Antibody Fv variants against a phage protein

A phenylalanine stood out from a strand of the target, a phage protein, with a glycine and an asparagine on either side of it. The site around it took in neighbouring strands, several loops and a short acidic helix. Every structure and every verdict on binding here came from computation, and none from experiment.

Target sequence: MIKQDLYKQIAFAAIGSGIKMFVKLYCNDTTLEVIGVEEAHIDGTTRLRYTGYADGVGFNFFADEIDVVMV

Starting antibody Fv: VH: QVQLVQSGAEVKKPGASVKVSCKGSGYDFTKSKIHWVRQAPGQRLEWIGEILVKYGSAKYNQKFKGRVTLTVDISASTAYMELSSLRSEDTAVYYCARESSHYSKIIWGQGTLVTVSS VL: DVVMTQSPLSLPVTPGEPASISCRSSQSLENKYGNNMLNWYLQKPGQSPQLLIYGVSKRASGVPDRFSGSGSGTDFTLKISRVEAEDVGVYYCMQQDAYPITFGQGTKVEIK

A model of the two together, with the target as the first chain:
């Protein structure tokens, strides 16, 4: 809960200011550059969905999948 | 060698429940997202839901919400899918699939046939 | 739910000839960042599905280069440049952009 709000604040600030945000997911050791955040409707609720990029491929994920954040 | 081994085939009556197991080996079980997908005879693949093993947090296809529960037992390296209030249209092969550190390395279990008949 | 529609549903082929399978989504799979999470799977007879293509055009590990994927938005294509006997089975497109994850009906490729 607190982590998810922090990740949101970091991502929003980074995208808005041009600062790069990188993550590693706990199920994926590849470092992904966060290039987008958008609202997604899932399971009857609205959550933020992140788009991360590596090796020319985009991946969508949610805050609970994030293991490490690097700014 | 990475493997997902599912429990054996089941025959159930309408209204019963079934719990299919999916045991992972050859990798760190906590570093995975497990999907559950089914395929009724002659039908397309249908996504049931997914679970993040580390936290036990699941996301469900709304079609099955209220009838399906996804769980994990980390100490047994096993994921479970329980489907309740079974109907004949739930007759299908049920698969678990592991999503891991590269999407190009997705491993599927062998499938579990669940037959629902009166 | 995003509906995935494949064409054709049955594709008899002669070995050595090309094959092409179309997949159309009921809404764009491209988000505002240009990301399209569209995958292709092959289910060989008596086997579990296996990933062929992810991210529209990236071949999964061990997949021969005769398989290629293309497209964006709502229209996607899988091509096999020269079909081999081991390529028979049912091919599925799958979108992972919106929840629930959804699959196409499948295209059965078989040797005629």
């Amino acid at each position: 809960m607190i982590k998810q709000d922090l990740y949101k604040q970091i991502a929003f600030a980074a995208i808005g200011s041009g600062i790069k945000m990188f993550v590693k997911l706990y199920c994926n050791d590849t470092t992904l550059e966060v290039i987008g955040v958008e609202e997604a409707h899932i399971d009857g609720t609205t959550r933020l969905r992140y788009t991360g990029y590596a090796d020319g491929v985009g991946f969508n994920f949610f805050a609970d999948e994030i293991d490490v954040v690097m700014v | 060698q990475v493997q997902l081994v599912q429990s054996g085939a089941e025959v159930k009556k309408p209204g019963a429940s079934v719990k299919v197991s999916c045991k992972g080996s050859g990798y760190d079980f906590t570093k995975s997202k497990i999907h559950w997908v089914r395929q009724a005879p002659g039908q397309r693949l249908e996504w049931i839901g997914e679970i993040l093993v580390k936290y036990g947090s699941a996301k469900y296809n709304q079609k099955f919400k209220g009838r399906v529960t996804l769980t994990v037992d980390i100490s047994a390296s096993t994921a479970y899918m329980e489907l309740s209030s079974l109907r004949s249209e739930d007759t299908a092969v049920y698969y678990c699939a592991r999503e891991s550190s590269h999407y190009s390395k997705i491993i599927w279990g062998q499938g579990t046939l669940v037959t629902v008949s009166s | 739910d995003v509906v995935m529609t494949q064409s054709p549903l049955s594709l008899p082929v002669t070995p050595g000839e090309p094959a092409s399978i179309s997949c159309r989504s009921s809404q764009s799979l491209e988000n505002k960042y240009g990301n399209n999470m569209l995958n292709w799977y092959l289910q060989k007879p008596g086997q579990s599905p296996q990933l062929l293509i992810y991210g529209v055009s990236k071949r999964a590990s061990g997949v021969p280069d005769r398989f290629s994927g293309s497209g964006s938005g709502t229209d996607f294509t899988l091509k096999i440049s020269r079909v081999e006997a081991e390529d028979v089975g049912v091919y599925y497109c799958m979108q992972q952009d919106a929840y629930p994850i959804t699959f196409g009906q499948g295209t059965k490729v078989e040797i005629k």

Binder residues carry H: for the heavy chain or L: for the light chain, and target residues have no prefix. Numbering is sequential along each chain. Each step mutated the incumbent, the best design so far, and was compared with it.

Step 1 put phenylalanine in place of H:Lys54, a CDR-H2 residue that lay against Tyr26 and formed a salt bridge with Asp67. Computed binding stayed level, and the start remained the incumbent. The ring kept the Tyr26 contact without the salt bridge, suggesting that the charge pair mattered little.

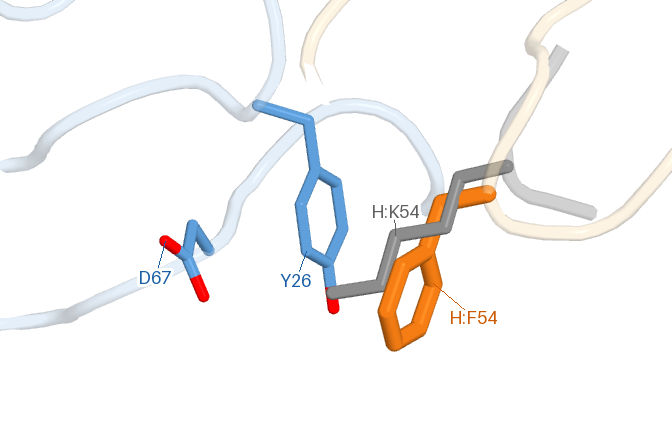
Phenylalanine (orange) in place of H:Lys54 (gray), with target residues Tyr26 and Asp67 in blue. The close-ups each come from a single predicted structure, whose polar contacts are dashed; the description keeps to bonds found in a majority of the models.

Step 2 tried arginine in place of H:Tyr103 in CDR-H3, which rested on the strand phenylalanine, Phe59. The modelled interface was about as good as before, and the mutation was not kept. Arginine also lay against Phe59, its flat guanidinium group perhaps standing in for the ring.

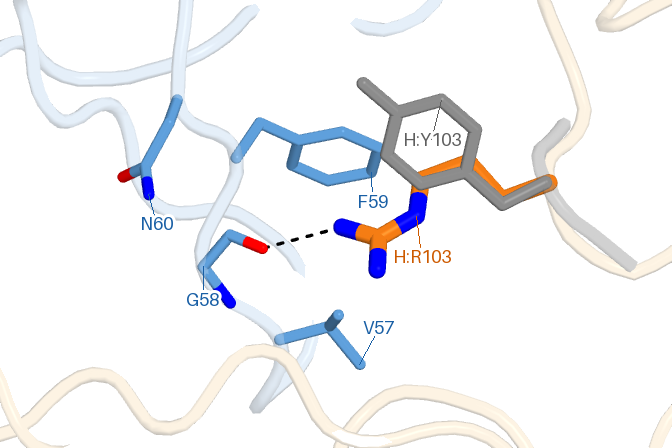
Arginine in place of H:Tyr103, with target residues Val57 to Asn60.

Step 3 combined phenylalanine in place of L:Met37 in CDR-L1 with phenylalanine in place of L:Ile101 in CDR-L3. The methionine only grazed Gly58, Phe59 and Asn60, and the isoleucine had no steady target contact. Computed binding went up, and this became the incumbent. L:Phe37 settled against that same stretch and L:Phe101 stayed off the target, while L:Asn35 lost its contacts with Thr51 and Asn60. Fuller cover of the strand may have helped, but so may altered packing within the Fv, since neither mutation was tested alone.

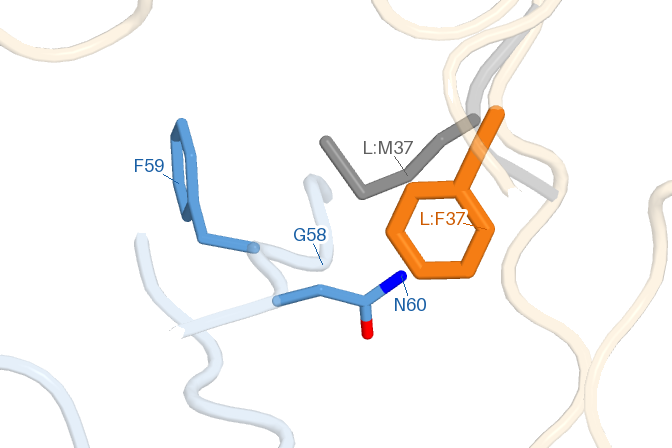
Phenylalanine in place of L:Met37, with target Gly58, Phe59 and Asn60.

Step 4 placed tyrosine in place of H:Leu52 in CDR-H2, which sat against the helix at Asp64 and Glu65. The variant was predicted to bind more weakly and was dropped. Tyrosine kept those contacts, reached Tyr26 and Cys27, and hydrogen-bonded to the Glu65 backbone. The added contacts did not explain the loss, though the ring may have crowded the spot.

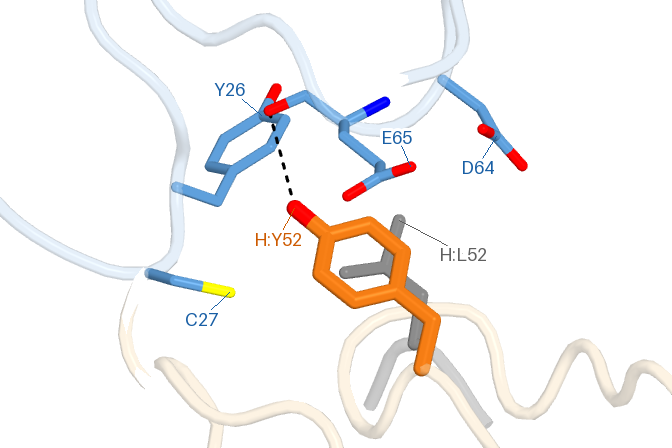
Tyrosine in place of H:Leu52, with target Tyr26, Cys27, Asp64 and Glu65.

Step 5 put arginine in place of H:Leu52, beside the same acidic pair, and tyrosine in place of H:His102, a CDR-H3 residue that hydrogen-bonded to Thr30 and touched Phe59. The modelled interface deteriorated, and neither was kept. Arginine formed a salt bridge with Asp64 but came close to the like-charged Arg47, while tyrosine merely brushed Asn28. Repulsion, bulk or the lost histidine contacts could each have been responsible.

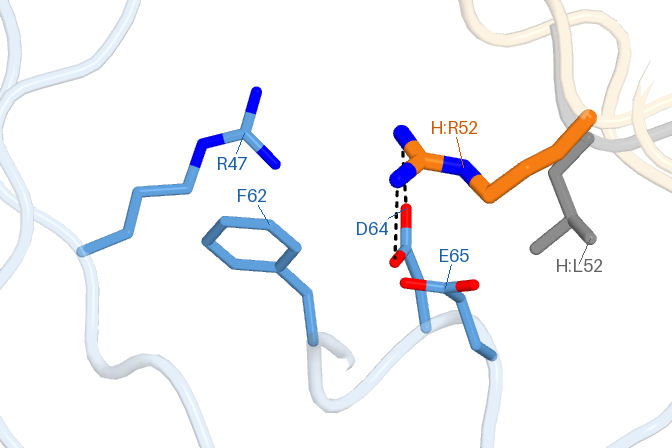
Arginine in place of H:Leu52, with target Arg47, Phe62, Asp64 and Glu65.

Step 6 paired isoleucine in place of H:Ser32 in CDR-H1 with histidine in place of H:Tyr55 in CDR-H2. The serine scarcely reached Cys27, while the tyrosine lay against Tyr26 and Asp64, hydrogen-bonding to the former. Computed binding was essentially unchanged, so the incumbent stood. Isoleucine remained peripheral, and histidine left Tyr26 but bonded to the Asp64 backbone, possibly an even trade.

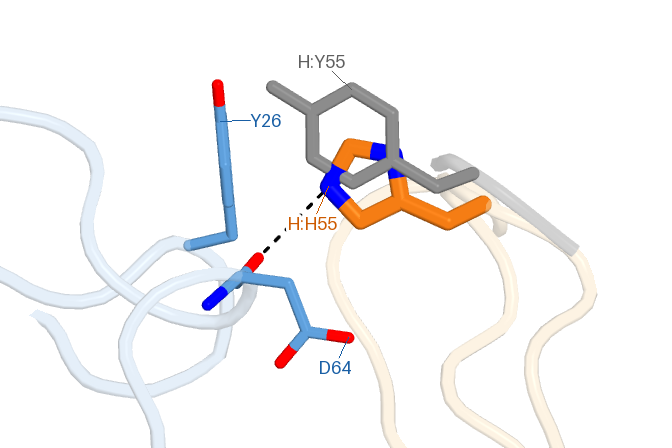
Histidine in place of H:Tyr55, with target Tyr26 and Asp64.

Step 7 introduced arginine in place of L:Tyr33 in CDR-L1, whose ring covered the target's Ile35 and Gly36. Computed binding went down, and tyrosine stayed. Arginine touched Ile35 and hydrogen-bonded to its backbone but lost Gly36. Glycine leaves a strand's backbone exposed, and a rigid ring probably covered that flat patch better than a flexible, charged chain.

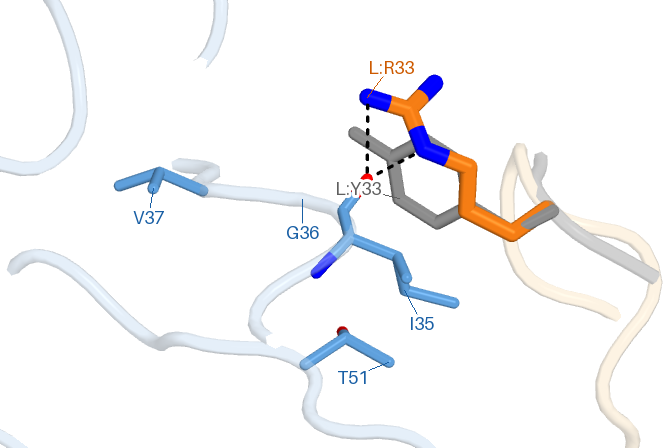
Arginine in place of L:Tyr33, with target Ile35, Gly36, Val37 and Thr51.

Step 8 tried arginine in place of H:Lys54, then touching Tyr26, with leucine in place of L:Asn35, a CDR-L1 residue lying on Gly58. The variant was predicted to bind about as well and was set aside. Arginine added a hydrogen bond to Tyr26 and leucine extended to Tyr53, gains that were apparently too small to matter or were offset elsewhere.

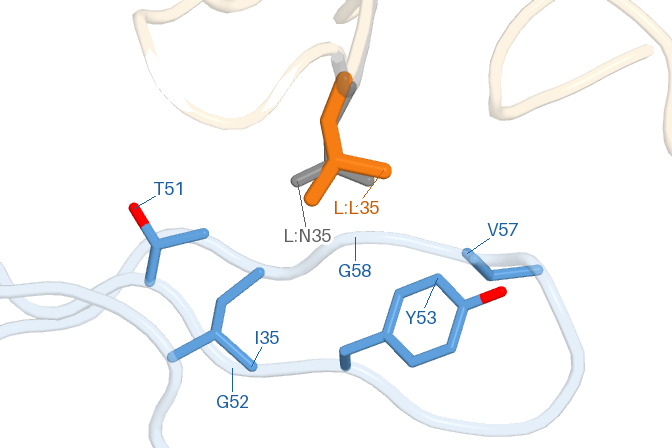
Leucine in place of L:Asn35, with target Ile35, Thr51, Tyr53, Val57 and Gly58.

Step 9 put arginine in place of H:Tyr55, which contacted Tyr26 and Asp64, and valine in place of L:Phe37, which covered Gly58 to Asn60. The modelled interface held steady, and the incumbent was retained. Both new side chains made only glancing contact. However, L:Tyr33 reached the target's Val37, and L:Asn35 gained Thr51 and a hydrogen bond to the Gly58 backbone, so the rest of CDR-L1 may have compensated.

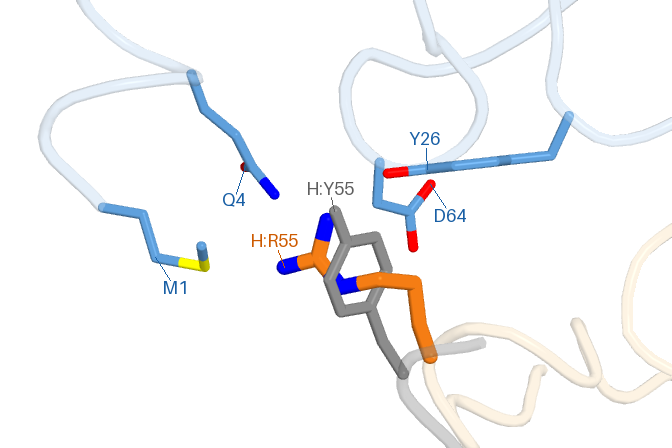
Arginine in place of H:Tyr55, with target Met1, Gln4, Tyr26 and Asp64.

Step 10 combined isoleucine in place of H:Lys31 in CDR-H1 with methionine in place of L:Tyr99 in CDR-L3. The lysine skimmed Tyr26 and Cys27, and the tyrosine sat against Ile42 and Phe62. Computed binding went down, and both were discarded. Isoleucine met Cys27, while methionine kept Ile42 but lost Phe62. The missing aromatic contact was a plausible cause, although H:Glu50 also came near the like-charged Glu65.

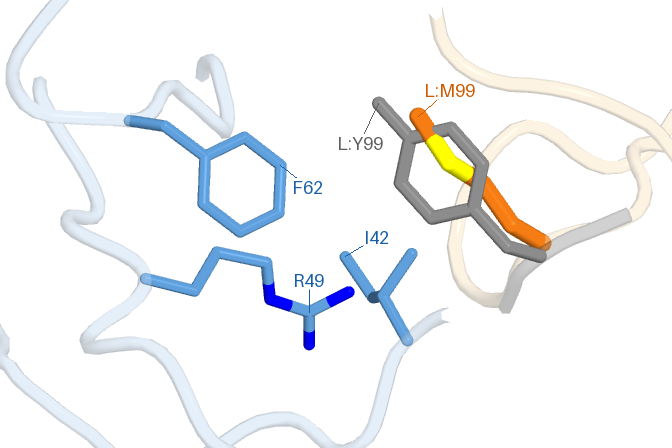
Methionine in place of L:Tyr99, with target Ile42, Arg49 and Phe62.

Step 11 introduced asparagine in place of L:Gln96, a CDR-L3 residue in faint contact with Asn60. The variant was predicted to bind more tightly and became the incumbent. The shorter amide touched Asn60 just as faintly, so the contacts offered no explanation.

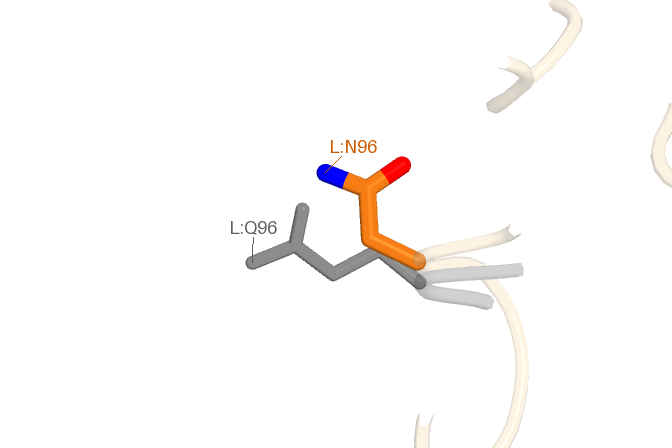
Asparagine in place of L:Gln96, with no target residue near enough to be drawn.

Step 12 put phenylalanine in place of L:Asn35, still on Gly58, and leucine in place of L:Asp97, a CDR-L3 residue that held Arg49 through a salt bridge and a backbone hydrogen bond. The modelled interface improved, and both were carried forward. The ring spread across Ile35, Thr51, Tyr53, Val57 and Gly58, and leucine kept the backbone bond without the salt bridge. Nearby, L:Asn31 bonded to Thr51 and L:Tyr99 came against Arg49. Phenylalanine plausibly filled this largely nonpolar patch better than leucine had in step 8, but the shares of the two mutations could not be separated.

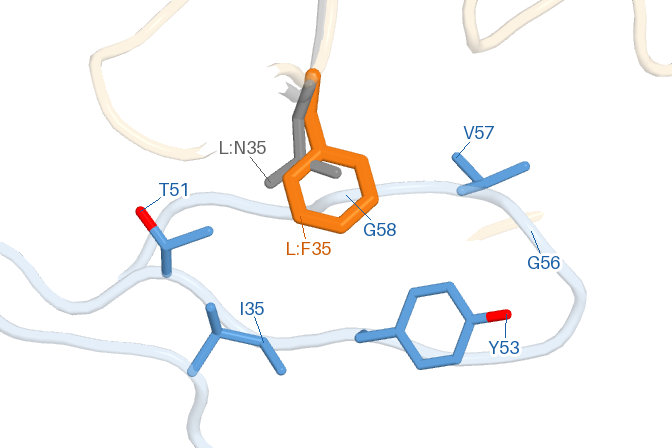
Phenylalanine in place of L:Asn35, with target Ile35, Thr51, Tyr53, Val57 and Gly58.

Step 13 paired tryptophan in place of H:His102, now resting on Asn28, with lysine in place of L:Gly55, a CDR-L2 residue that just reached Val57. Computed binding went down, leaving the incumbent in place. Tryptophan contacted Leu25, Asn28, Leu32 and Phe59, and lysine lay along Val57 and bonded to the Gly58 backbone. Meanwhile H:Tyr103 lost Phe59 and L:Tyr54 lost Val57, suggesting that the larger newcomers displaced useful packing.

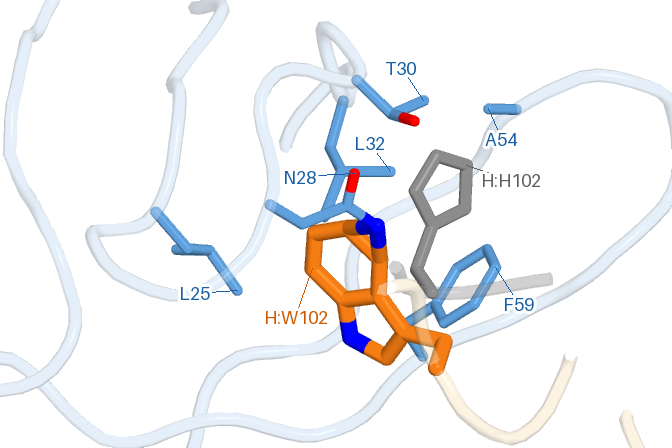
Tryptophan in place of H:His102, with target Leu25, Asn28, Leu32 and Phe59.

Step 14 tried arginine in place of both H:Tyr103, which touched Thr30 and Phe59, and L:Tyr99, which touched Ile42, Arg49 and Phe62. The variant was predicted to bind more weakly and was dropped. H:Arg103 kept Phe59, but L:Arg99 only grazed Phe62, and L:Leu97 lost its bond to Arg49. The heavy-chain mutation alone had been neutral in step 2, albeit in an earlier design, making L:Arg99 the likelier cause.

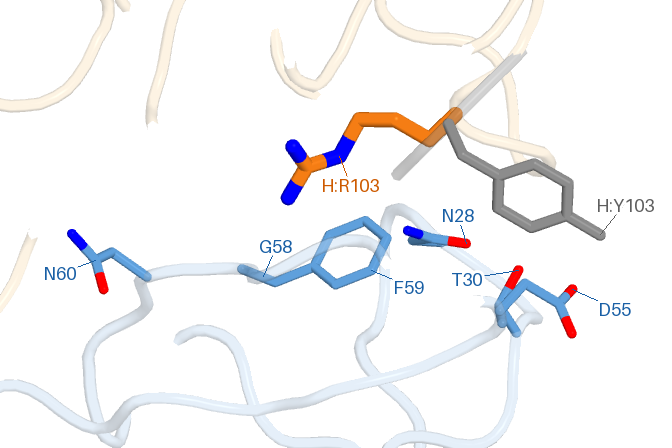
Arginine in place of H:Tyr103, with target Asn28, Thr30, Phe59 and Asn60.

Step 15 put asparagine in place of H:Tyr55, which lay against Tyr26 and Asp64, and glutamine in place of L:Phe37, which covered Gly58 to Asn60. Computed binding hardly moved, and neither was kept. Asparagine hydrogen-bonded to Asp64 and glutamine to the Gly58 backbone, so polar contacts may have made up for the lost packing.

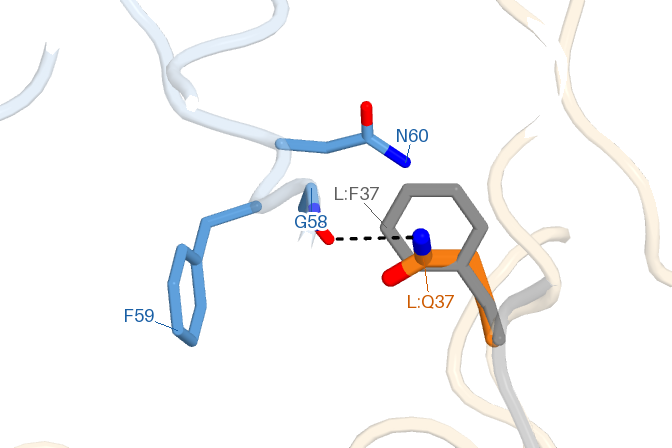
Glutamine in place of L:Phe37, with target Gly58, Phe59 and Asn60.

The best design overall came from step 12. It was predicted to bind far more tightly than the start, and its interface was modelled with confidence. All its mutations lay in the light chain: L:Phe35, L:Phe37, L:Asn96, L:Leu97 and L:Phe101.

Final sequence: VH: QVQLVQSGAEVKKPGASVKVSCKGSGYDFTKSKIHWVRQAPGQRLEWIGEILVKYGSAKYNQKFKGRVTLTVDISASTAYMELSSLRSEDTAVYYCARESSHYSKIIWGQGTLVTVSS VL: DVVMTQSPLSLPVTPGEPASISCRSSQSLENKYGFNFLNWYLQKPGQSPQLLIYGVSKRASGVPDRFSGSGSGTDFTLKISRVEAEDVGVYYCMQNLAYPFTFGQGTKVEIK

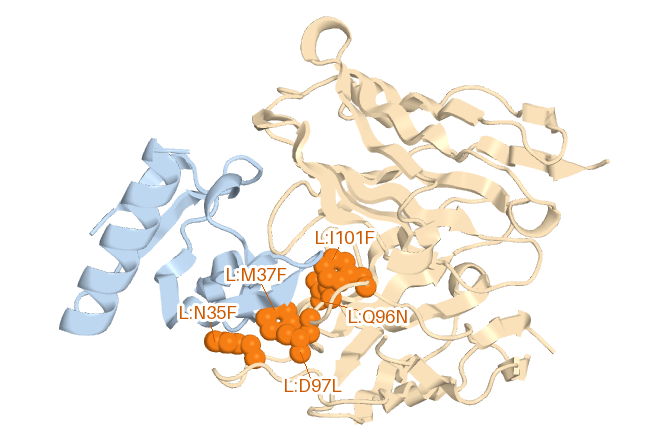
The final complex, with the target pale blue, the binder pale orange and the side chains that differ from the start as orange spheres.

Against this target, the predictions favored aromatic cover of the strands: L:Tyr33 over Ile35 and Gly36, L:Phe35 among Thr51, Tyr53 and Val57, and L:Tyr99 against Ile42, Arg49 and Phe62. L:Phe35 arrived with L:Leu97, and in that pairing Arg49 needed no acidic partner at the mutated position. L:Asn96 was preferred to glutamine for no visible reason, and H:Leu52 fared best beside the acidic helix.

Other positions were more permissive. Phe59 accepted arginine in place of H:Tyr103, and H:Lys54 could lose its charge. H:Tyr55 and L:Phe37 tolerated quite different side chains, though only in paired mutations. The predictions argued against flexible replacements for L:Tyr33 or L:Tyr99 and extra bulk at H:Leu52, and less clearly against enlarging H:His102 or L:Gly55. Added contacts did not reliably raise computed binding, particularly when they brought a positive charge near Arg47 or came at the cost of existing packing on Val57 and Phe59.